Edits to a minibinder for the Kurthia YvlB N-terminal domain-containing protein

The target is the YvlB N-terminal domain-containing protein from Kurthia.

Target sequence: MQENLTRILTMVQDGTISVEQGTELIELLKTPPLKESTDKILRVRIQSDQTEKVEVNLPITLAKILLQTSEQILPNIPQLKDYVTQIDLAQLSYAVEHELTGTIVDIQSANGDYVSIFIEEQ

Starting binder sequence: NRRKEKQKLLNQALKALKQIAEKYPDSEEVQSQIEELIEQLKDIYKSGASLSVLPAVVFAIFAV

Co-folded model of the target and the binder:
């Protein structure tokens, strides 16, 4: 999809076609292709009382891939123990797998840090 | 030493992300998304994030 746009812009830059010809080709591409995999994003927001607000954004397709490996990784990182006991991982997994929009996690750690995980449309 | 634990946590997370990328060697999209996530983790670590913030970020990434 964007590959075709890149080709058109390259041809204009190279002088293969004029700007007007490139514009015409781009107008033909405006027939909207469906973006198959990235219309939703998982957002992780963490606010610390001592540091900046931190935000990590994962395309939902990457989140699904990470989900497939989480059982092998989470138990091996003892620093995550407090979070593992507070969160319903089955609910989180279900929401990611089914791309359910809305808040999945909203917890406050003992240090007063807020952790929010939610899925939304872009 | 808590600095050593932060560094160990970062290294564990980066290793795990690279292992996941190896499962999708033909997907430029997955490679790019993982590399961007790796850079976000490194930036969070370099910013001096508190001991509670880095584990929360790593948990969120791998809990999803």
């Amino acid at each position: 999809m964007q590959e075709n746009l890149t080709r058109i812009l390259t041809m204009v830059q190279d002088g293969t076609i004029s700007v007007e010809q490139g514009t015409e080709l781009i107008e033909l591409l405006k027939t909207p292709p469906l973006k198959e995999s990235t219309d939703k994003i998982l957002r992780v927001r963490i606010q610390s009382d001592q540091t900046e607000k931190v935000e990590v954004n994962l395309p939902i397709t990457l989140a699904k891939i990470l989900l497939q490996t989480s059982e092998q990784i989470l138990p091996n990182i003892p620093q995550l123990k407090d979070y593992v006991t507070q969160i319903d991982l089955a609910q989180l997994s279900y929401a990611v797998e089914h791309e359910l929009t809305g808040t999945i996690v909203d917890i406050q750690s003992a240090n007063g840090d807020y952790v929010s995980i939610f899925i939304e449309e872009q | 030493n808590r600095r050593k634990e932060k560094q160990k946590l970062l290294n564990q997370a980066l290793k795990a992300l690279k292992q996941i990328a190896e499962k999708y060697p033909d997907s430029e999209e997955v490679q790019s998304q993982i590399e961007e996530l790796i850079e976000q983790l490194k930036d969070i670590y370099k910013s001096g994030a508190s001991l509670s913030v880095l584990p929360a970020v790593v948990f969120a990434i791998f809990a999803v």

Every structure and binding effect described here comes from computer prediction, not from measurement.

What happens if the binder's glutamine 12, in helix 1, goes to isoleucine and its valine 57, in helix 3, to leucine?

Result: The mutant is about level by the score, and the starting design remains the incumbent. Ile12 settles against the target's Ile77, which the glutamine only grazes. Leu57 keeps the valine's contact with target Ile46 and adds Val56, while the binder's Val64 loses target Leu92. The added hydrophobic contacts bring no net predicted gain.

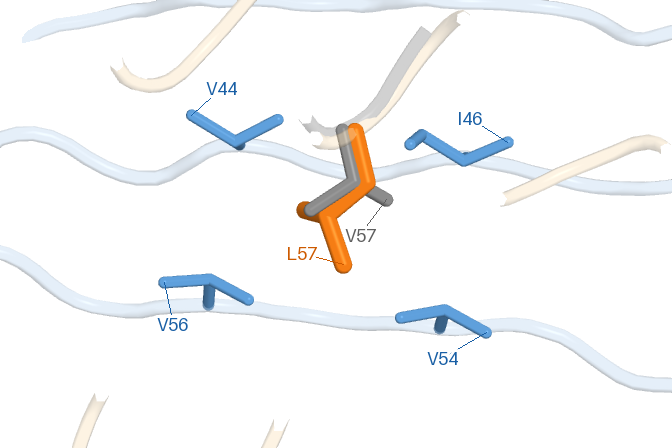
Valine 57 to leucine near target Ile46 and Val56, with the old side chain gray, the new one orange and target residues blue. Only one of the repeated predictions is pictured each time, with dashes for its possible hydrogen bonds; some don't hold up in repeat predictions, and the text doesn't count them.

How does the binder fare with phenylalanine 59 to aspartate, in helix 3?

Result: This edit is predicted to destabilize the complex severely, and it is dropped. Phe59 lies among the target's Leu74, Leu80, Tyr83, Val84 and Ile87, whereas the mutant cannot be placed with confidence. The likely reason is that a carboxylate must shed water to enter this greasy patch and finds no compensating charge.

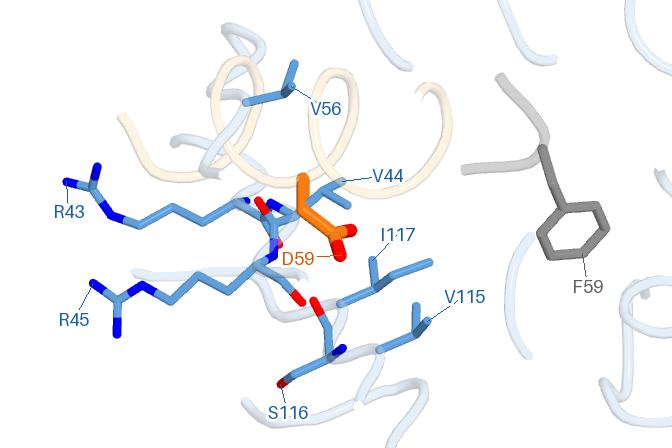
Phenylalanine 59 to aspartate, overlaid on the earlier pose, with target Arg43, Val44, Arg45 and Ile117.

What about phenylalanine 59 to isoleucine, together with leucine 37 to phenylalanine in helix 2?

Result: The pair is inferior by the score and is set aside. In the incumbent, Leu37 rests on target Leu58 and Phe59 fills its hydrophobic patch, but the mutant has no reliable pose. Both replacements are nonpolar, so shape may be at fault, whether the bulk at 37 or the branching near the backbone at 59.

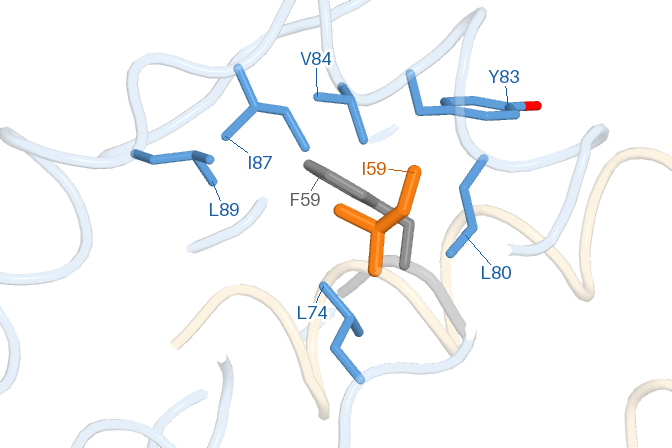
Phenylalanine 59 to isoleucine, with target Leu80, Tyr83, Val84 and Ile87.

What does serine 52 to lysine do, near the start of helix 3?

Result: It is predicted to stabilize the complex, and the mutant becomes the incumbent. Ser52 touches the target's Asn111 and hydrogen-bonds to Asp113. Lys52 forms a salt bridge with that aspartate, and the charge pairing plausibly explains the gain. Packing shifts too: binder Leu37, Val53 and Val57 pick up target Leu62, Glu52 and Val54, respectively, while binder Ala56 and Ala60 lose target Ile46 and Ile117.

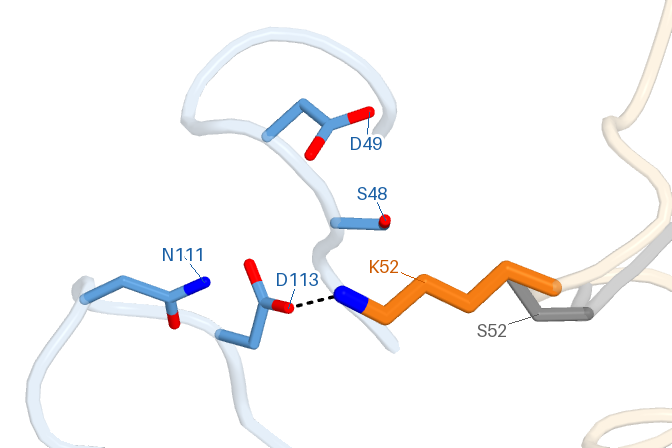
Serine 52 to lysine, with target Ser48, Asp49, Asn111 and Asp113.

Where do phenylalanine 59 to alanine and valine 64 to glutamine, at the binder's C-terminus, leave the design?

Result: Far inferior by the score, so the incumbent stands. Phe59 covers the target's Leu80, Tyr83, Val84 and Ile87, and Val64 nestles among target Leu42, Ala63, Leu66 and Leu92. The mutant yields no trustworthy pose. A polar amide seems ill suited to the second site, but this pair cannot tell us how to divide the loss.

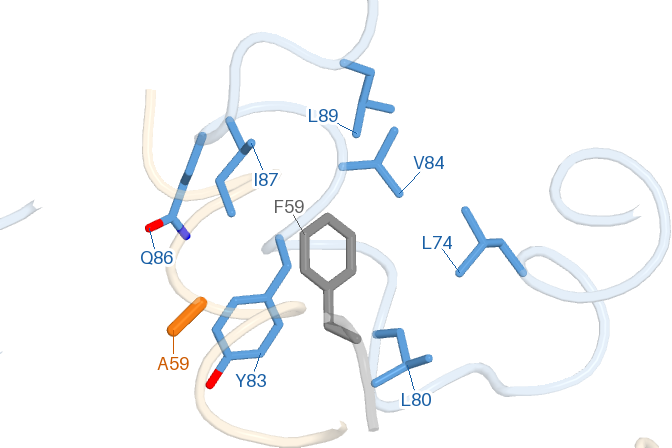
Phenylalanine 59 to alanine, overlaid on the earlier pose, with target Leu80, Tyr83, Val84 and Ile87.

And if glutamate 29 goes to arginine in helix 2, with proline 55 to glutamine in helix 3?

Result: This mutant is superior by the score and takes over as the incumbent. Glu29 only brushes the target's Thr61, whereas Arg29 hydrogen-bonds to it. Gln55 lies against target Tyr83, as the proline does, but has a backbone NH that may steady the helix. Binder Ile20 gains target Ile73, and binder Val57 trades target Val54 for Val56. Either edit could contribute.

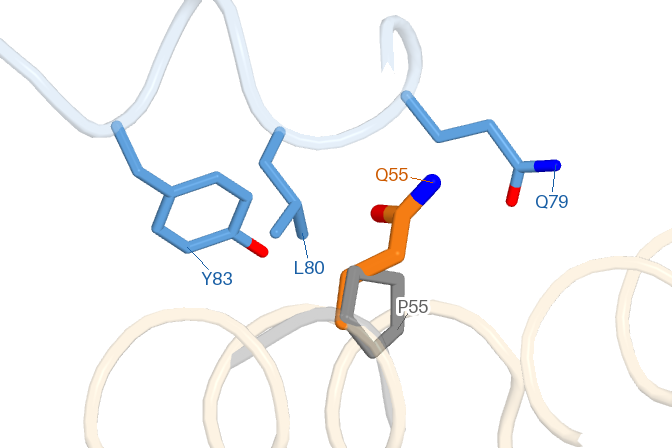
Proline 55 to glutamine, with target Gln79, Leu80 and Tyr83.

How does helix 3 respond to glutamine 55 to phenylalanine and phenylalanine 62 to tryptophan?

Result: Together they are predicted to destabilize the complex, and neither is kept. Position 55 leaves the target's Tyr83 for Ile77, Gln79 and Leu80. Trp62 holds target Ile73 and Leu74 but swaps Ile77 for Ser70. Binder Lys23 and Arg29 lose their hydrogen bonds to target Gln72 and Thr61, and binder Val53 loses target Ile46. The larger rings may nudge the whole binder out of position.

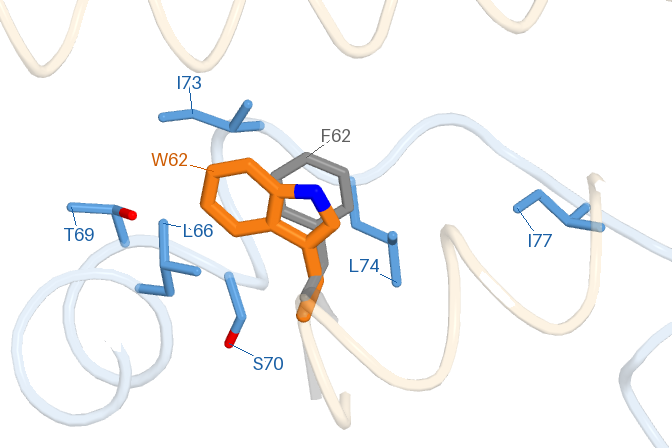
Phenylalanine 62 to tryptophan, with target Ser70, Ile73, Leu74 and Ile77.

What follows from serine 50 to alanine, in the loop before helix 3, and isoleucine 61 to proline, within that helix?

Result: The score falls steeply, and the mutant is discarded. Ser50 hydrogen-bonds to the target's Glu52 through both backbone and side chain, and Ile61 leans on target Val56. No dependable pose emerges for the mutant. Alanine lacks the hydroxyl, and proline probably distorts a helix that carries much of the interface.

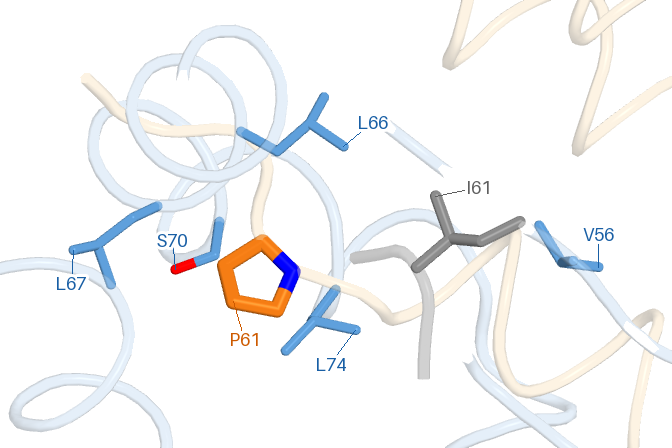
Isoleucine 61 to proline, overlaid on the earlier pose, with target Val56, Leu66 and Leu67.

Now consider glycine 48 to serine, in the same loop, with phenylalanine 62 to serine: which way does the design move?

Result: A large destabilization is predicted, and the incumbent stays. Position 48 skims the target's Glu52 either way. Ser62 remains beside target Ile73 and Leu74 but no longer reaches Ile77. Binder Arg29 loses its bond to target Thr61, and binder Val64 gives up target Leu66 while gaining a backbone hydrogen bond with Leu67. A small polar residue probably covers this nonpolar surface poorly, though losing the flexible glycine may also matter.

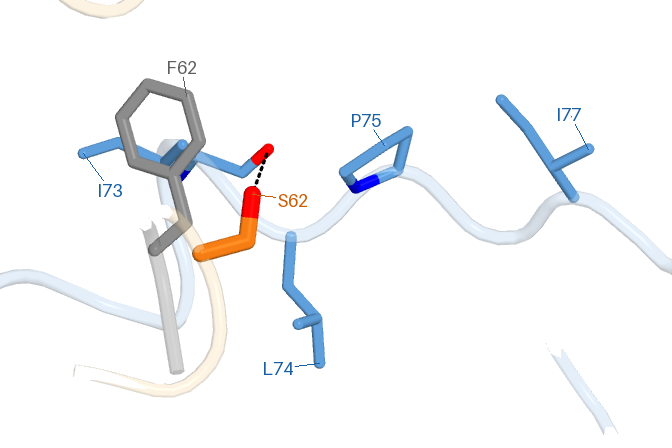
Phenylalanine 62 to serine, with target Ile73, Leu74 and Ile77.

What comes of asparagine 1 to glutamine, at the N-terminus, with glutamine 55 to proline?

Result: The mutant is inferior by the score and is not adopted. Position 1 has no lasting target contact in either form, and Pro55 still meets target Tyr83. However, binder Ile20 loses target Ile73, and binder Val57 slips from target Val56 back to Val54. This reverses the earlier shifts, suggesting that glutamine at 55 helps seat the binder.

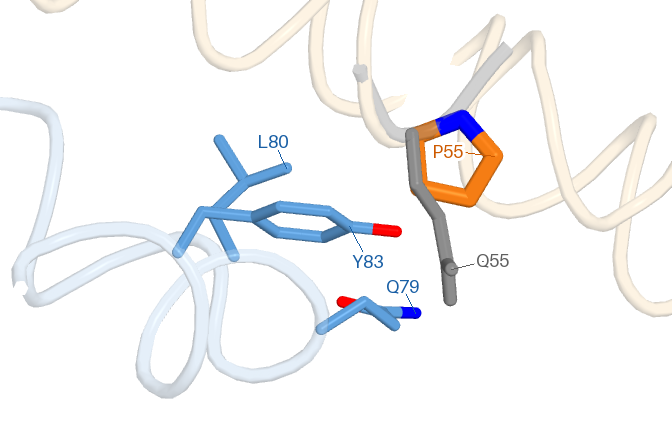
Glutamine 55 to proline, with target Gln79, Leu80 and Tyr83.

What is the effect of glutamate 5 to glutamine, in helix 1, with valine 57 to proline?

Result: The pair is predicted to destabilize the complex greatly and is rejected. Glu5 hardly reaches the target's Gln79, whereas Val57 sits on target Ile46 and Val56. The mutant's placement is uncertain. Proline is the likelier cause, since it interrupts backbone hydrogen bonding in the middle of helix 3.

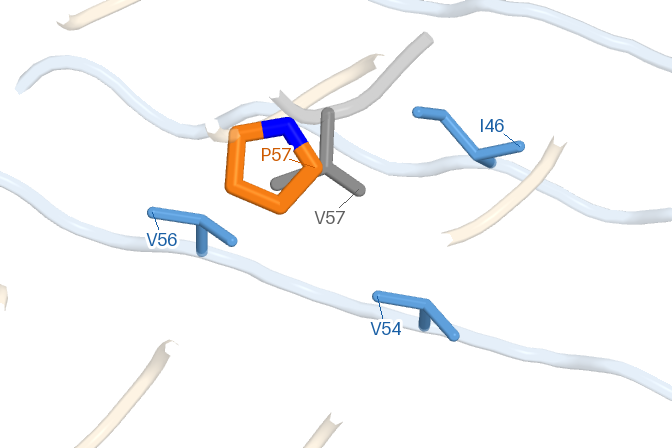
Valine 57 to proline, overlaid on the earlier pose, with target Ile46, Val54 and Val56.

How do lysine 23 to histidine, in helix 1, and phenylalanine 59 to leucine compare with the incumbent?

Result: The score hardly changes, and the incumbent is retained. His23 loses the lysine's hydrogen bond to target Gln72 and finds no regular partner. Leu59 keeps the ring's contacts with target Leu80, Tyr83, Val84 and Ile87.

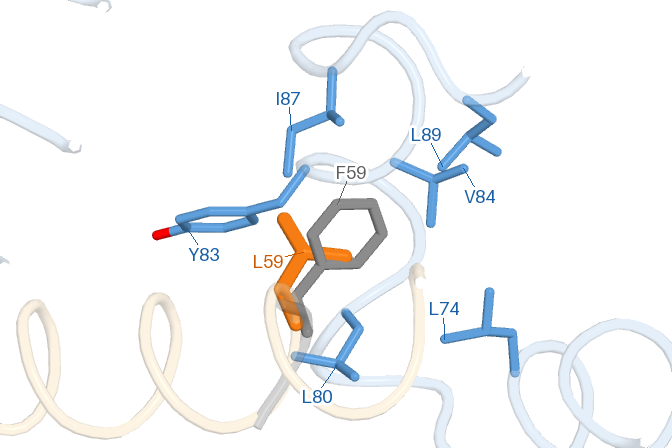
Phenylalanine 59 to leucine, with target Leu80, Tyr83, Val84 and Ile87.

And phenylalanine 59 to leucine alone?

Result: It is predicted to leave stability about unchanged and is not carried forward. Leucine again meets the same target residues, although binder Ala56 loses target Tyr83. The patch apparently does not require an aromatic ring. Comparison with the previous mutant also suggests that the Lys23 hydrogen bond is worth little.

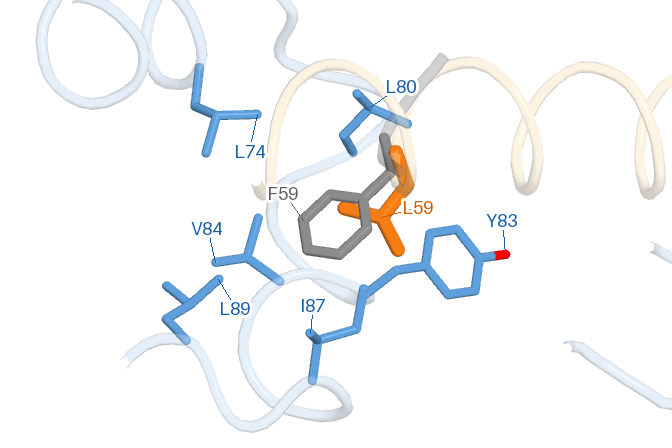
The single edit phenylalanine 59 to leucine, with target Leu74, Leu80, Tyr83 and Ile87.

What does lysine 8 to serine do in helix 1?

Result: It is neutral by the score, so the incumbent keeps its lysine. Both side chains make only glancing contact with the target's Gln79, so length and charge seem to matter little at this fringe.

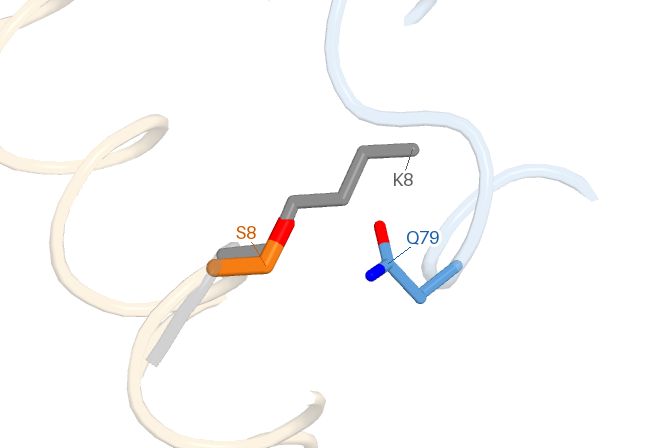
Lysine 8 to serine, with target Gln79.

How does the design take valine 53 to alanine and isoleucine 61 to lysine, both in helix 3?

Result: This mutant is far inferior by the score and goes no further. Val53 fits against the target's Ile46, Glu52 and Val54, and Ile61 against target Val56, but the mutant has no convincing pose. Alanine may leave a gap on the target's strands, and lysine may force a charge into nonpolar surroundings.

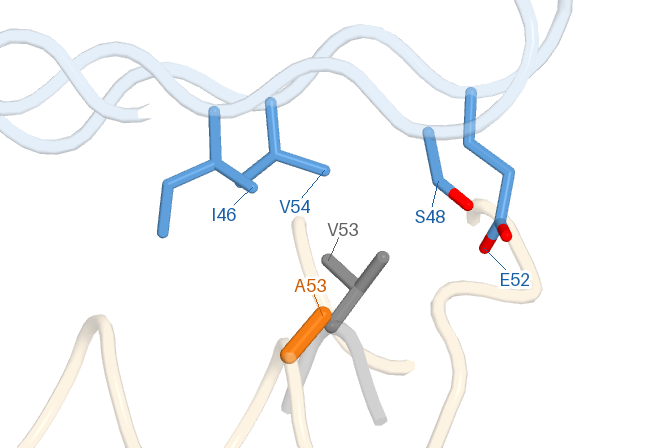
Valine 53 to alanine, overlaid on the earlier pose, with target Ile46, Glu52 and Val54.

What if glutamate 5 to glutamine is paired with leucine 51 to proline, at the start of helix 3?

Result: Predicted stability is much the same, and the incumbent holds. Both positions lose their faint contact with target Gln79, which now hydrogen-bonds to binder Gln12. Proline is usually tolerated at the beginning of a helix, where its missing NH is not needed. Gln5 appears harmless here, which strengthens the suspicion that Pro57 causes the earlier loss.

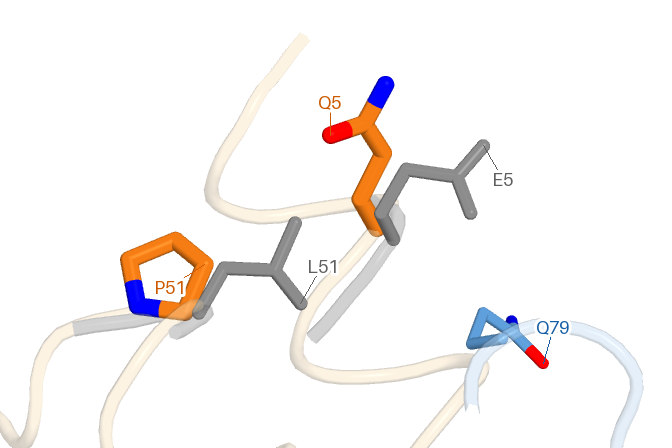
Glutamate 5 to glutamine and leucine 51 to proline, with target Gln79.

What do alanine 56 to arginine and isoleucine 61 to valine bring to helix 3?

Result: They are predicted to stabilize the complex, giving a new incumbent. Arg56 keeps the alanine's contacts with target Ile46 and Tyr83 and adds a salt bridge to Asp113. The shorter Val61 eases off target Val56, only grazing it and Leu66, while binder Glu5 gains a backbone hydrogen bond to target Gln79. Arginine's nonpolar stem and charged tip offer a plausible explanation, though neither edit is tested alone.

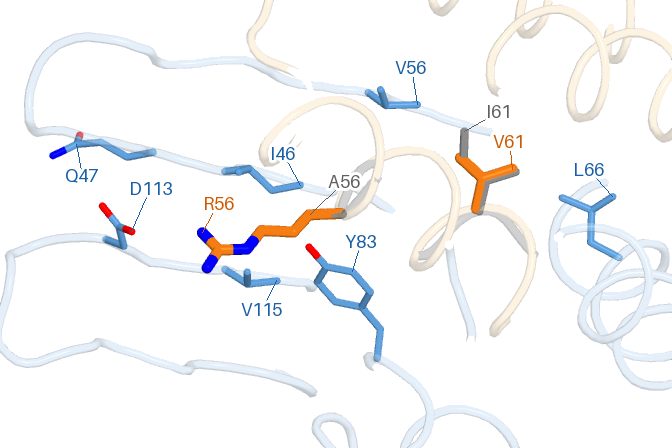
Alanine 56 to arginine and isoleucine 61 to valine, with target Ile46, Val56, Tyr83 and Asp113.

What happens with valine 57 to alanine and phenylalanine 59 to alanine?

Result: The mutant is superior by the score and replaces the incumbent. Ala57 only skims target Ile46 and Val56, and Ala59 keeps just Leu80 from the ring's patch. Binder Gln40 gains target Asn57, but binder Glu5 loses its bond to Gln79, and binder Val64 loses target Leu42 and Leu66. The contacts do not explain the gain; alanine's preference for helices may contribute. The earlier loss with Ala59 therefore probably reflects its partner, Gln64, or the different surrounding sequence.

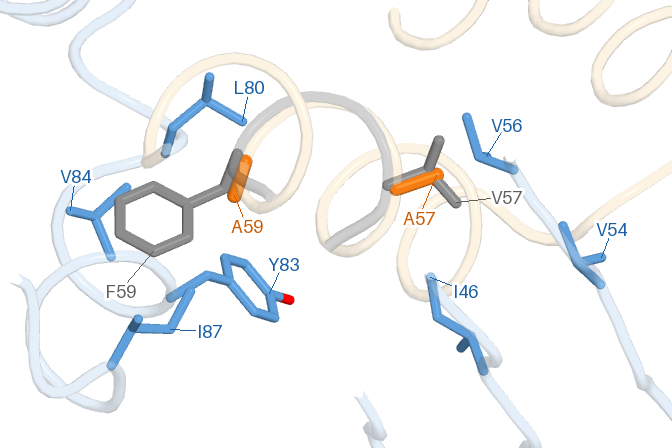
Valine 57 to alanine and phenylalanine 59 to alanine, with target Ile46, Val56, Leu80 and Tyr83.

This mutant is the best overall, far superior to the start by the score and with a confidently predicted interface. It carries Arg29, Lys52, Gln55, Arg56, Ala57, Ala59 and Val61.

Final binder sequence: NRRKEKQKLLNQALKALKQIAEKYPDSERVQSQIEELIEQLKDIYKSGASLKVLQRAVAAVFAV

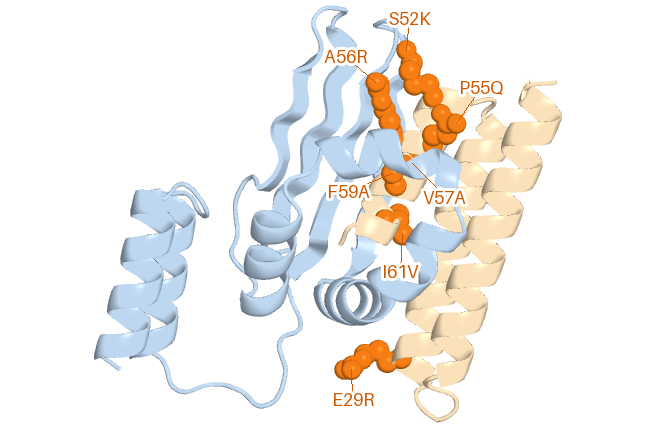
The final complex, with the target pale blue, the binder pale orange and side chains that differ from the start as orange spheres.

So what does this target want from a binder? The predictions favor an intact third helix with a mostly nonpolar face. In the final model, binder Val53 lies on target Ile46 and Val54, binder Val58 and Ala59 on target Leu80, binder Phe62 on target Ile73 and Leu74, and binder Val64 on target Ala63. Binder Ala16, Ile20, Tyr24, Ile34 and Leu37, never edited in isolation, cover the target's helical stretch from Leu62 to Ile73.

Around that core, the predictions favor positive charge, with binder Lys52 and Arg56 pairing with target Asp113, and Lys52 also with Asp49. Binder Arg29 ends up paired with target Glu36, binder Gln55 hydrogen-bonds to target Gln79 and Tyr83, and binder Ser50 to target Glu52. Bulk is not required everywhere, since alanines at 57 and 59 serve well together in this design.

The predictions disfavor aspartate at binder position 59. With less certainty, because these edits come in pairs, they disfavor proline at 55, 57 or 61, polar or charged side chains at 61, 62 and 64, alanine at 53, and larger rings at 55 and 62.